The target is a DUF2783 domain-containing protein from Pseudomonadota, possibly just one domain of it, and the binder is an antibody Fv. Nothing here was measured: the structures and outcomes all come from computational prediction.

Target sequence: MTDLRRTRNLDDPDIAYEALIAAHDGLSAEESAAFNARLILTLVNHIGDIDVLRQAIAVAALRGDAP

Starting design: VH: QVQLVQSGAEVKKPGSSVKVSCKASGGSASILLISWVRQAPGQGLEWMGWILAPFDSSNYAQKFQGRVIITADESSNTAYMELNSLKSEDTAVYYCAKPPPPKGGNFFNQNHGALGIWGQGTMVTVSS VL: DIVLTQTPLSLPVSLGDQASISCRSSQSVVHSNGNTYLHWYLQKPGQSPKLLIYKVSNRASGVPDRFSGSGSGTDFTLKISRVEAEDLGVYFCSQYLERFRFTFGAGTKLELK

The two are predicted to dock like this:
């Protein structure tokens, strides 16, 4: 019953996009990859739902069974 | 190596709508951010809007606000631009475009407004 | 909206000439993060635009070093040190500022005398 939200869910997506850009400013490619790994795991733990995670993985992998 | 392939040319009557597709393929083909730009015959370039697909966030130039709808289907790696209430002055080539490939997967190290990969263009003719 | 004024609108040249194209903005285009997102494109007849210069002075991949960009604030210049036949076409400047305010200049046609 827990579905991934694919429609707009941020009040101000522009602020979120710009915050992520600022957080990556000055990082090397390797540093950026490590940063993103930590950020993804932090967000997954906050979401706390394996069914939502599996759906998000299907979207990110560009799979036809994605919601 | 990323390509943006657009749907074919269209002839439309005034008052109707058009929906142009833009499919990304090859290389790292993700359509995270897609802009739409048009060019009337013999004229310059005009930005219409963009979509940041993972946030489902579309933003439009003021001139097109209320007439344009930009959407994306991430699973098919395709963006769409729909322009409603067509007028003869909407006759133009419509381009989709995306930022150049990011270094080492750092999408957020963006050069805002730099359009590095362009579709081939879709001619839309609005005539009575 | 921010207006980008390009001069000249038409620039006749001979091959081997130096060429200089101006882009002037109606207000500062310095982003709040300190960057200046002023870009240059070349559109050859029948083709899509191609990115040449991003962020004022950085050449895009595959762009020859005879192209250079400079400027600050409101005044920007694209220079071609020695014009070649493949450089002919229409040059556009563009800018991005906060809140998705994209604009393009009207273009400068580089053509043979």
């Amino acid at each position: 019953m827990t579905d991934l939200r694919r429609t707009r869910n941020l009040d101000d997506p522009d602020i979120a996009y710009e915050a992520l850009i600022a957080a990556h400013d000055g990082l090397s490619a390797e540093e950026s990859a490590a940063f993103n790994a930590r950020l993804i795991l932090t967000l997954v733990n906050h979401i706390g739902d394996i069914d939502v995670l599996r759906q998000a993985i299907a979207v990110a992998a560009l799979r036809g069974d994605a919601p | 190596q990323v390509q943006l392939v657009q749907s074919g040319a269209e002839v439309k009557k005034p008052g109707s709508s058009v929906k142009v597709s833009c499919k990304a393929s090859g290389g790292s083909a993700s359509i995270l951010l897609i802009s739409w730009v048009r060019q009337a015959p013999g004229q310059g370039l005009e930005w219409m809007g963009w979509i940041l697909a993972p946030f489902d966030s579309s933003n439009y130039a003021q001139k097109f606000q209320g007439r344009v709808i930009i959407t994306a289907d991430e699973s098919s790696n395709t963006a769409y631009m729909e322009l409603n209430s067509l007028k003869s002055e909407d006759t133009a080539v419509y381009y989709c475009a995306k930022p150049p490939p990011p270094k080492g997967g750092n999408f957020f190290n963006q050069n805002h407004g730099a359009l590095g990969i362009w579709g081939q263009g879709t001619m839309v003719t609005v005539s009575s | 909206d921010i207006v980008l004024t390009q001069t000249p609108l038409s620039l006749p040249v001979s091959l081997g000439d130096q060429a200089s194209i101006s882009c002037r903005s109606s207000q500062s285009v310095v982003h709040s993060n300190g960057n200046t997102y002023l870009h240059w494109y070349l559109q050859k007849p029948g083709q899509s635009p191609k990115l040449l210069i991003y962020k004022v002075s950085n050449r895009a991949s595959g762009v020859p070093d005879r192209f250079s960009g400079s400027g600050s604030g409101t005044d920007f210049t694209l220079k071609i040190s020695r014009v070649e036949a493949e450089d002919l076409g229409v040059y556009f400047c563009s800018q991005y500022l906060e809140r998705f305010r994209f604009t393009f200049g009207a273009g400068t046609k580089l053509e043979l005398k």

Binder residues carry the prefix H: (heavy chain) or L: (light chain), and unprefixed residues are the target's. Numbering runs sequentially along each chain, without an antibody scheme.

The starting design sits against a largely helical surface. H:Leu33, H:Leu52, H:Phe55, H:Phe107, H:Phe108 and H:His112 surround Tyr17. CDR-H2 extends toward the loop holding Thr7 and Arg8, CDR-H3 reaches His24 and Ser32, and L:Phe100 rests on Asp14. Each mutant is made from, and compared with, the best design so far, called the parent.

Does the mutant with H:p.Asn59Arg, H:p.Asn106Phe and L:p.Phe100Tyr gain or lose predicted affinity?

Result: It loses a great deal, and no reliable pose emerges. In the parent, H:Asn106 of CDR-H3 hydrogen-bonds to His24 and lies against Ser32, while H:Asn59 of CDR-H2 and L:Phe100 of CDR-L3 meet Asp14. Phenylalanine cannot make that hydrogen bond, but any of the edits could be responsible.

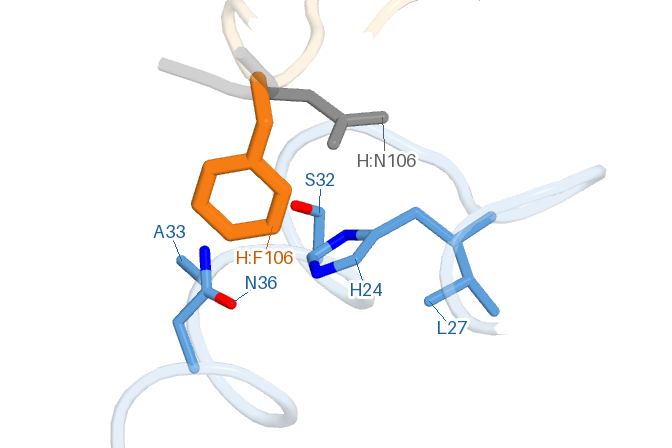
H:p.Asn106Phe near His24, Ser32 and Asn36, laid onto the parent's pose, with the old side chain gray, the new one orange and target residues blue. Each close-up shows one of several predicted models, with close polar atoms joined by dashes; a bond that most other predictions lack is treated as absent in the text.

Does L:p.Glu98Gly cost us anything in predicted binding?

Result: No, it gains, and this mutant becomes the parent. The CDR-L3 glutamate had no stable contact, and glycine only grazes Asp14 and Glu18. Removing a negative charge near these two acids probably eases repulsion.

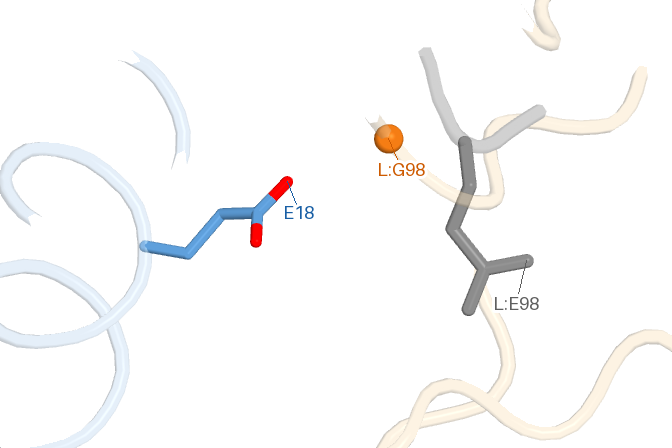
L:p.Glu98Gly beside Glu18.

Quick check on H:p.Ser57Gln with H:p.Asn106Ser: predicted gain, loss or wash?

Result: A large loss, with no dependable pose. H:Ser57 of CDR-H2 had fitted against Arg8 and Pro13, and H:Asn106 against Ser32. Glutamine may crowd the first site, or serine may underfill the second.

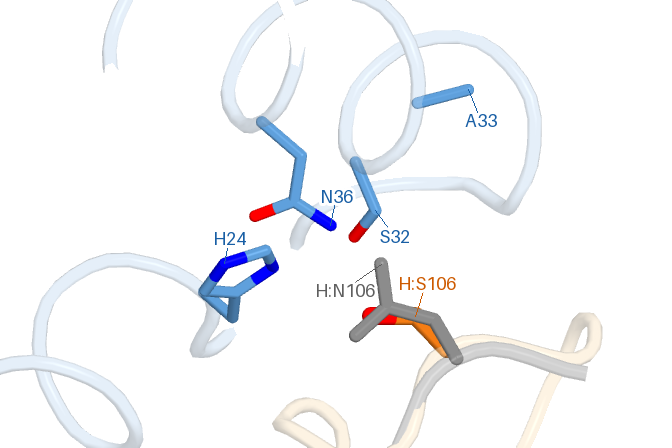
H:p.Asn106Ser with His24, Ser32, Ala33 and Asn36.

If we introduced H:p.Trp50Arg, H:p.Ser58Arg and L:p.Tyr96Ile, should we expect improvement?

Result: No, expect a decline. In CDR-H2, H:Arg50 forms a salt bridge with Asp14, but gives up tryptophan's packing on Tyr17, and H:Arg58 finds no lasting partner. In CDR-L3, isoleucine loses tyrosine's hydrogen bond to Glu18. The new charge pairing apparently cannot make up for the losses.

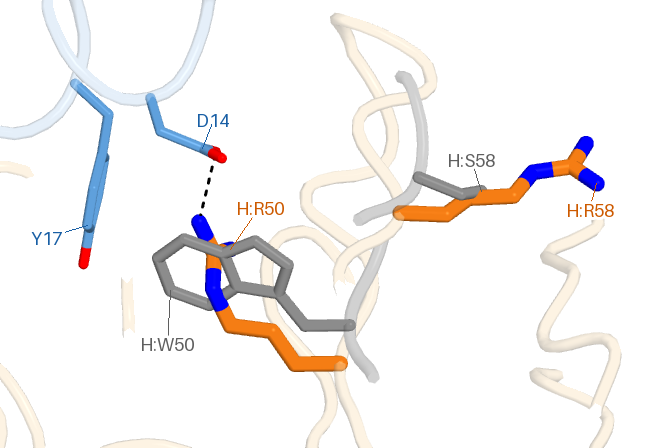
H:p.Trp50Arg and H:p.Ser58Arg with Asp14 and Tyr17.

Does the H:p.Ser30Ala mutant gain or lose predicted affinity?

Result: Neither; it is about unchanged, and the parent stays. This CDR-H1 serine only brushed Leu62, and alanine makes no consistent contact, so the hydroxyl seems to contribute little.

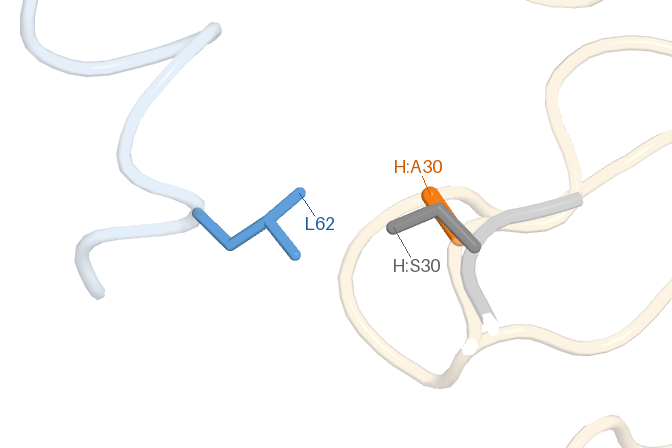
H:p.Ser30Ala near Leu62.

Do H:p.Leu52Ile and H:p.Asn109Arg cost us any predicted binding?

Result: No, they bring a large gain and are both carried forward. Isoleucine in CDR-H2 lies against Tyr17 as leucine did. In CDR-H3, asparagine had only skimmed the target, whereas H:Arg109 hydrogen-bonds to the Leu27 backbone and stretches along Ser28, Ala29 and Ser32. Its reach is a plausible explanation, though neither edit is tested alone.

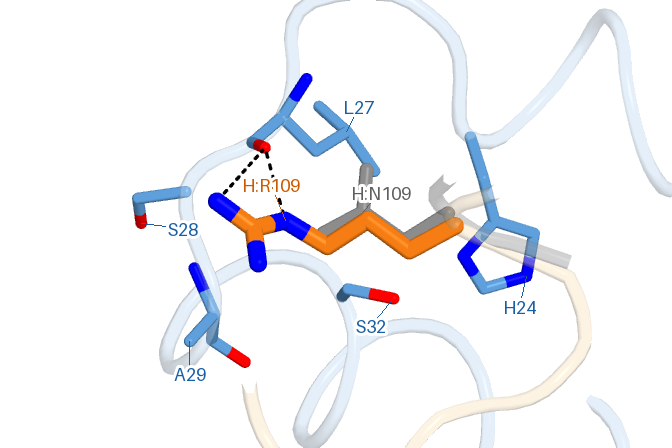
H:p.Asn109Arg with His24, Leu27, Ser28, Ala29 and Ser32.

What is the forecast for H:p.Asn106Asp with L:p.Asn35Lys: gain, loss or wash?

Result: Loss. H:Asp106 hydrogen-bonds to Ser32 and Asn36, much as asparagine did, and L:Lys35 in CDR-L1 turns a faint contact with Asp25 into a salt bridge. These contacts do not explain the decline. One possibility is that aspartate's charge is costly to shield from water.

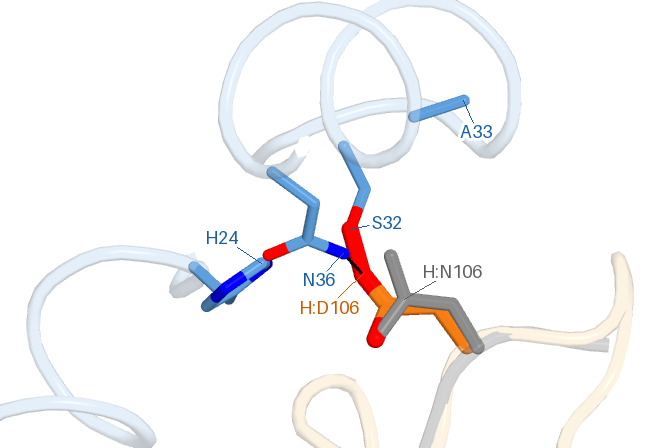
H:p.Asn106Asp with His24, Ser32, Ala33 and Asn36.

If we introduced H:p.Leu33Gln, H:p.Gly113Met and L:p.Asn35Lys, should we expect a better binder?

Result: Yes, improvement is expected, and this becomes the parent. H:Gln33 in CDR-H1 keeps leucine's packing on Tyr17 and adds a hydrogen bond to it. H:Met113 in CDR-H3 covers Tyr17 and Ile21, where glycine offered nothing, and H:Asn111 now engages both as well. L:Lys35 again pairs with Asp25. The credit cannot be divided, but lysine's presence here casts suspicion on H:Asp106 in the previous mutant.

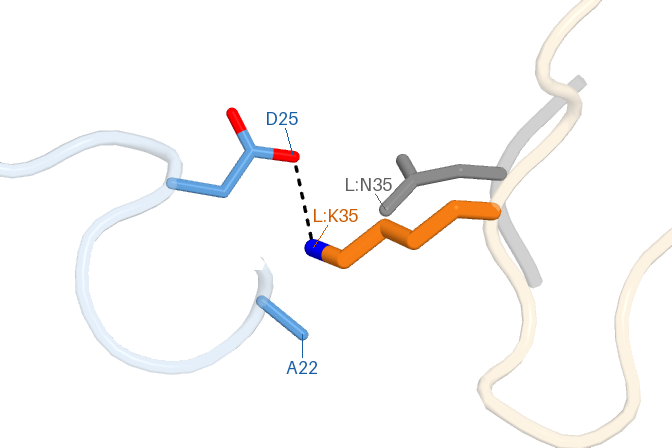
L:p.Asn35Lys with Ala22 and Asp25.

Is H:p.Lys103Glu predicted to gain or lose affinity?

Result: Neither; it is roughly level, and the parent is kept. This CDR-H3 position makes no steady contact with either side chain, which probably explains why reversing its charge matters so little.

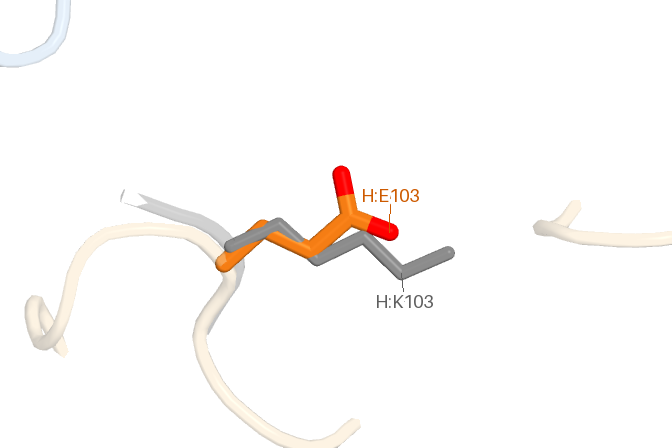
H:p.Lys103Glu, with no target residue close enough to draw.

Does H:p.Ser58Tyr cost us anything in modelled binding?

Result: Yes, a great deal. Like serine, tyrosine only grazes Arg8, but the contacts around it shift. H:Phe55 leaves Leu10, H:Ser57 leaves Arg8 and H:Met113 leaves Ile21, although other contacts with Arg8 and Asp14 appear. The bulky ring may disturb how CDR-H2 sits.

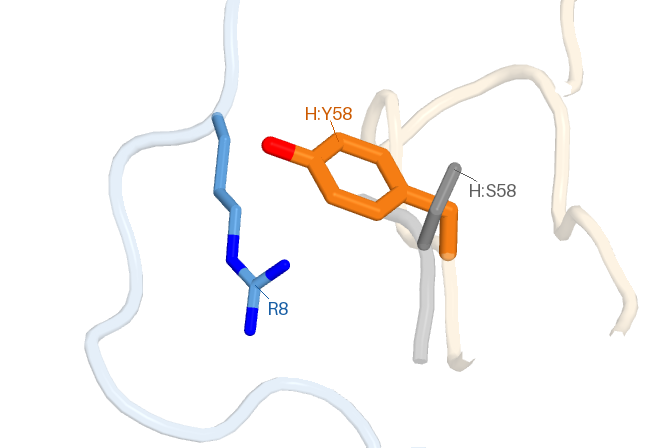
H:p.Ser58Tyr beside Arg8.

Quick check on H:p.Ile52Arg, H:p.Phe55Ser and L:p.Lys55Asp: predicted gain, loss or wash?

Result: A large loss, and the mutant cannot be placed with confidence. In the parent, H:Ile52 lies on Tyr17, H:Phe55 covers Leu10, Pro13 and Ala16, and L:Lys55 of CDR-L2 forms a salt bridge with Asp25. The edits strip out hydrophobic packing and replace a complementary charge with a like one, and either could do harm.

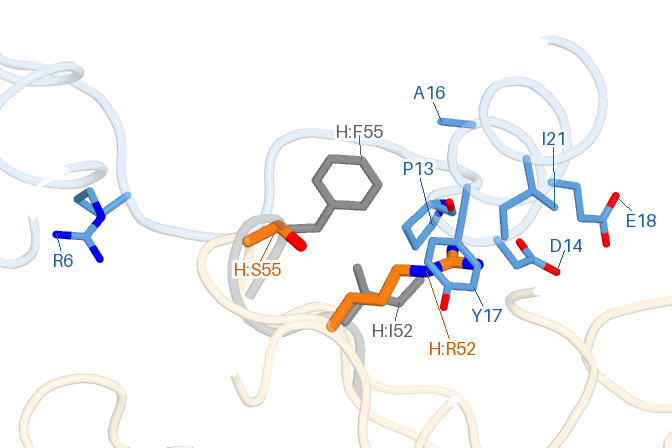
H:p.Phe55Ser and H:p.Ile52Arg near Pro13, Ala16 and Tyr17, laid onto the parent's pose.

With H:p.Asn106His, H:p.Arg109His and L:p.Lys35Leu, should we expect the binder to improve?

Result: No, expect a decline. H:His106 makes firmer contact than asparagine did, meeting His24, Ser32 and Asn36. H:His109 still lies along Ser28, Ala29 and Ser32, but trades the hydrogen bond to the Leu27 backbone for one to Ser32. L:Leu35 touches Ala22 and Asp25 without a salt bridge. Losing two positive charges against an acidic target may outweigh the added packing.

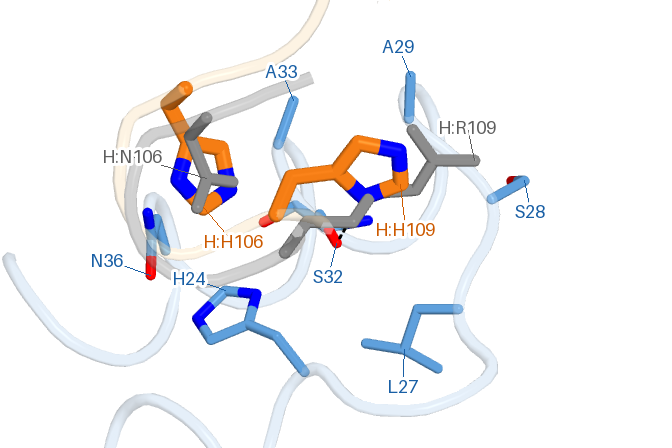
H:p.Arg109His and H:p.Asn106His with His24, Leu27, Ser32 and Asn36.

Does the mutant with H:p.Pro99Leu, H:p.Met113Ala and L:p.Tyr96Asn gain or lose computed affinity?

Result: It loses heavily. H:Leu99 in CDR-H3 stays at the fringe of Tyr17, as proline did. H:Ala113 no longer reaches Tyr17 or Ile21, L:Asn96 loses hold of Glu18, and H:Asn111 also lets go of Tyr17 and Ile21. The shorter side chains probably leave the central helix poorly covered.

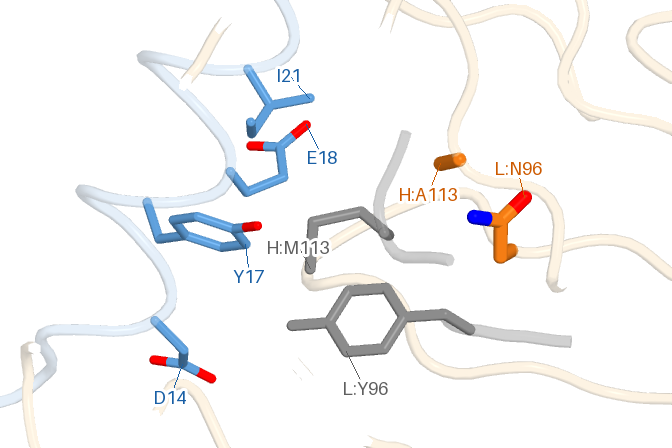
H:p.Met113Ala and L:p.Tyr96Asn with Asp14, Tyr17, Glu18 and Ile21.

Does L:p.Lys55Leu cost us any predicted binding?

Result: Yes, and the cost is large. The salt bridge to Asp25 disappears, and leucine finds nothing in its place. New contacts from H:Trp50 and H:Asn59 to Asp14 do not compensate. As the only edit, this is good evidence that the charge pair matters, even with L:Lys35 still present.

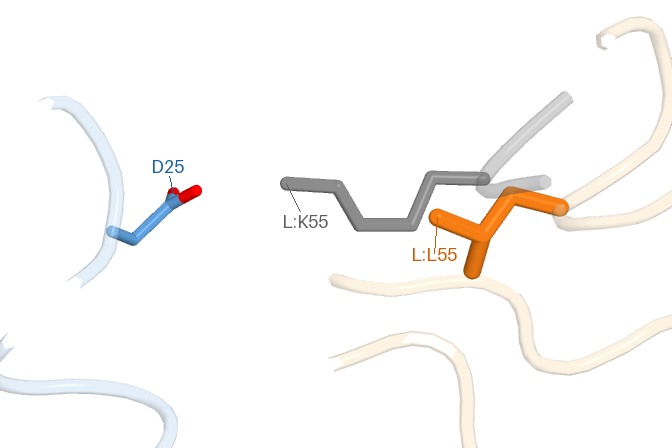
L:p.Lys55Leu beside Asp25.

What is the forecast for H:p.Ile52Leu with H:p.Gly105Phe: gain, loss or wash?

Result: A large loss. Leucine still rests on Tyr17, while H:Phe105 in CDR-H3 loses glycine's slight touch on Ala29. These small changes do not explain the drop. The loop may need glycine's flexibility, or isoleucine may fit better, as its earlier arrival in an improved mutant would also allow.

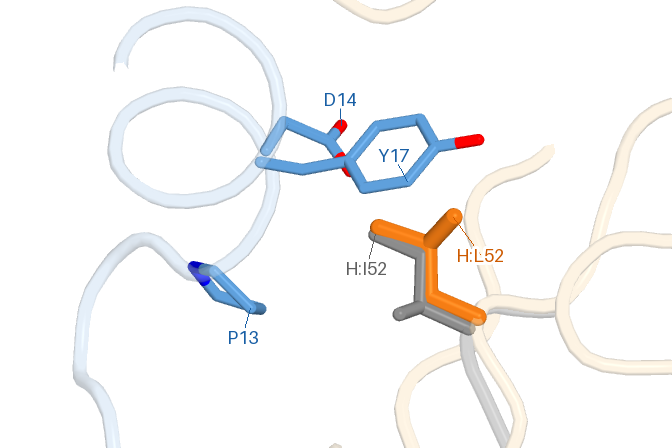
H:p.Ile52Leu with Pro13, Asp14 and Tyr17.

If we introduced H:p.Lys103Glu, H:p.Leu115Phe and L:p.Phe102Tyr, should we expect improvement?

Result: Yes, improvement is expected, and all three are carried forward. None of these CDR-H3 and CDR-L3 positions has a stable target contact before or after. Elsewhere, H:Trp50 and L:Arg99 settle against Asp14, and H:Ile52 against Pro13. Since H:p.Lys103Glu alone was neutral, the aromatic edits may help indirectly by supporting the loops.

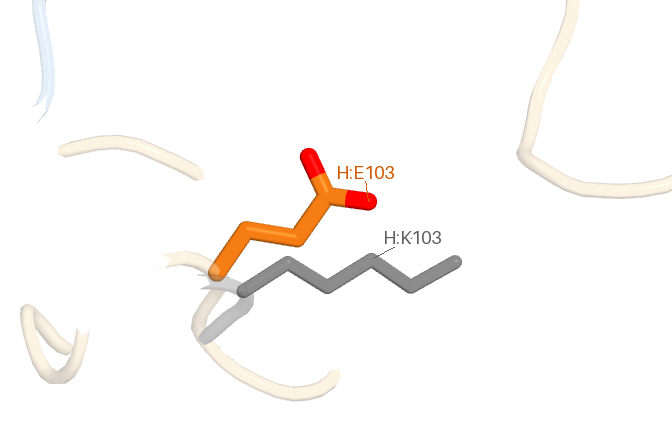
H:p.Lys103Glu, with no target residue within drawing range.

Is the H:p.Asn106Lys mutant predicted to gain or lose affinity?

Result: It loses a great deal. Asparagine sat against Ser32, whereas lysine only skims Ser28 and Ala29. H:Gln33 and H:Phe107 also lose their contacts with Tyr17, suggesting that a poor fit here unsettles the center of the interface.

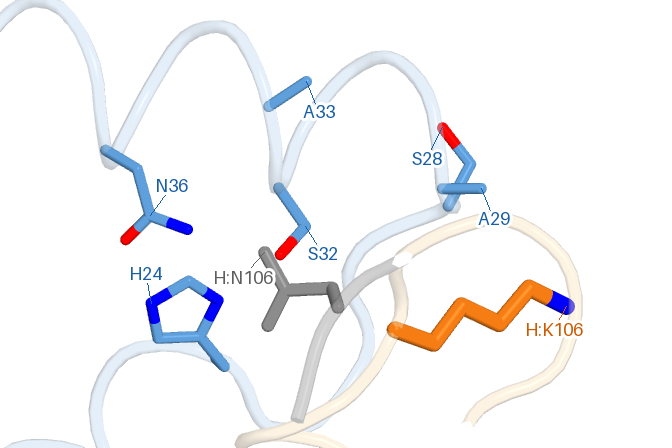
H:p.Asn106Lys with His24, Ser28, Ala29, Ser32, Ala33 and Asn36.

Do H:p.Phe108Ile and H:p.Met113Asn cost us anything in predicted binding?

Result: Yes, binding is expected to fall sharply. In CDR-H3, H:Ile108 keeps Leu20 and Ile21 and picks up Tyr17, but misses His24. H:Asn113 loses methionine's contacts with Tyr17, Glu18 and Ile21, and the H:Gln33 hydrogen bond to Tyr17 breaks. As with alanine, a shorter residue at H:113 accompanies a large loss, though neither was tried alone.

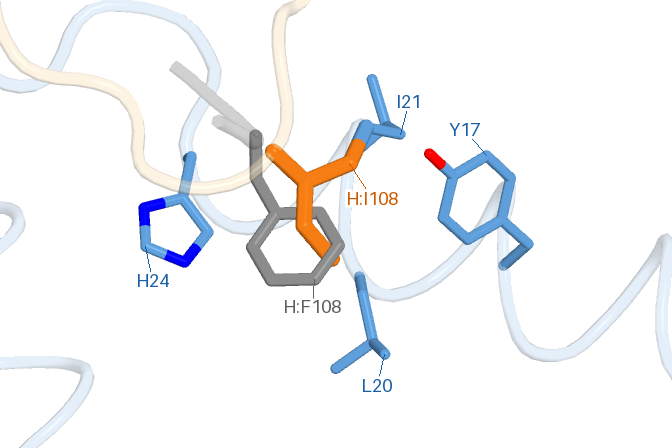
H:p.Phe108Ile with Tyr17, Leu20, Ile21 and His24.

The best design overall is the parent made by adding H:p.Lys103Glu, H:p.Leu115Phe and L:p.Phe102Tyr. It also carries L:p.Glu98Gly, H:p.Leu52Ile, H:p.Asn109Arg, H:p.Leu33Gln, H:p.Gly113Met and L:p.Asn35Lys. It is predicted to bind far better than the starting design, with a confidently modelled interface.

Final design: VH: QVQLVQSGAEVKKPGSSVKVSCKASGGSASILQISWVRQAPGQGLEWMGWIIAPFDSSNYAQKFQGRVIITADESSNTAYMELNSLKSEDTAVYYCAKPPPPEGGNFFRQNHMAFGIWGQGTMVTVSS VL: DIVLTQTPLSLPVSLGDQASISCRSSQSVVHSNGKTYLHWYLQKPGQSPKLLIYKVSNRASGVPDRFSGSGSGTDFTLKISRVEAEDLGVYFCSQYLGRFRYTFGAGTKLELK

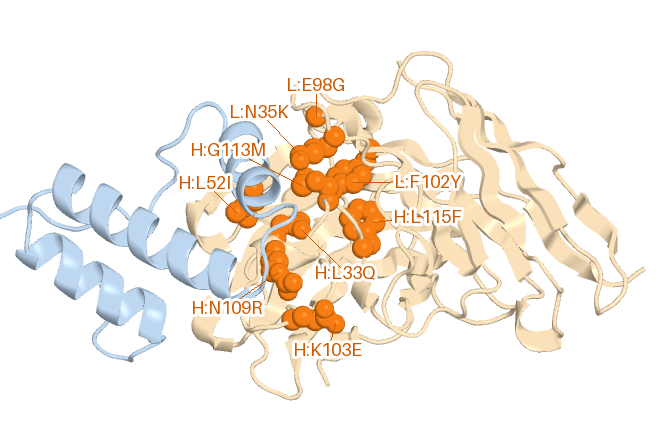
The whole final complex, with the target pale blue, the binder pale orange and side chains that differ from the start as orange spheres.

The predictions favor a binder that encloses Tyr17 and the neighboring hydrophobic surface. Large nonpolar side chains do much of this: H:Trp50, H:Ile52 and H:Phe107 on Tyr17, H:Met113 across Tyr17 and Ile21, H:Phe108 on Leu20, Ile21 and His24, and H:Phe55 over Leu10, Pro13 and Ala16. The amides of H:Gln33 and H:Asn111 add hydrogen bonds to Tyr17.

Around that core, they favor positive charges and hydrogen-bond donors facing the target's acids. L:Lys55, the best-supported case, joins L:Lys35 at Asp25, L:Arg99 pairs with Asp12 and Asp14, and L:Tyr96 and L:His31 bond to Glu18. At the edges, the long H:Arg109 reaches the Leu27 backbone, H:Asp56 bonds to the Arg8 backbone, and framework H:Glu74 pairs with Arg6.

They disfavor an acid at L:98, bulk at H:58 and removal of the L:55 lysine. Mutants that shorten H:113 or L:96 also fare poorly, as does every mutant replacing H:Asn106, although only lysine was tested there alone. An added salt bridge is not enough to predict a gain, especially when packing on Tyr17 is given up to make it.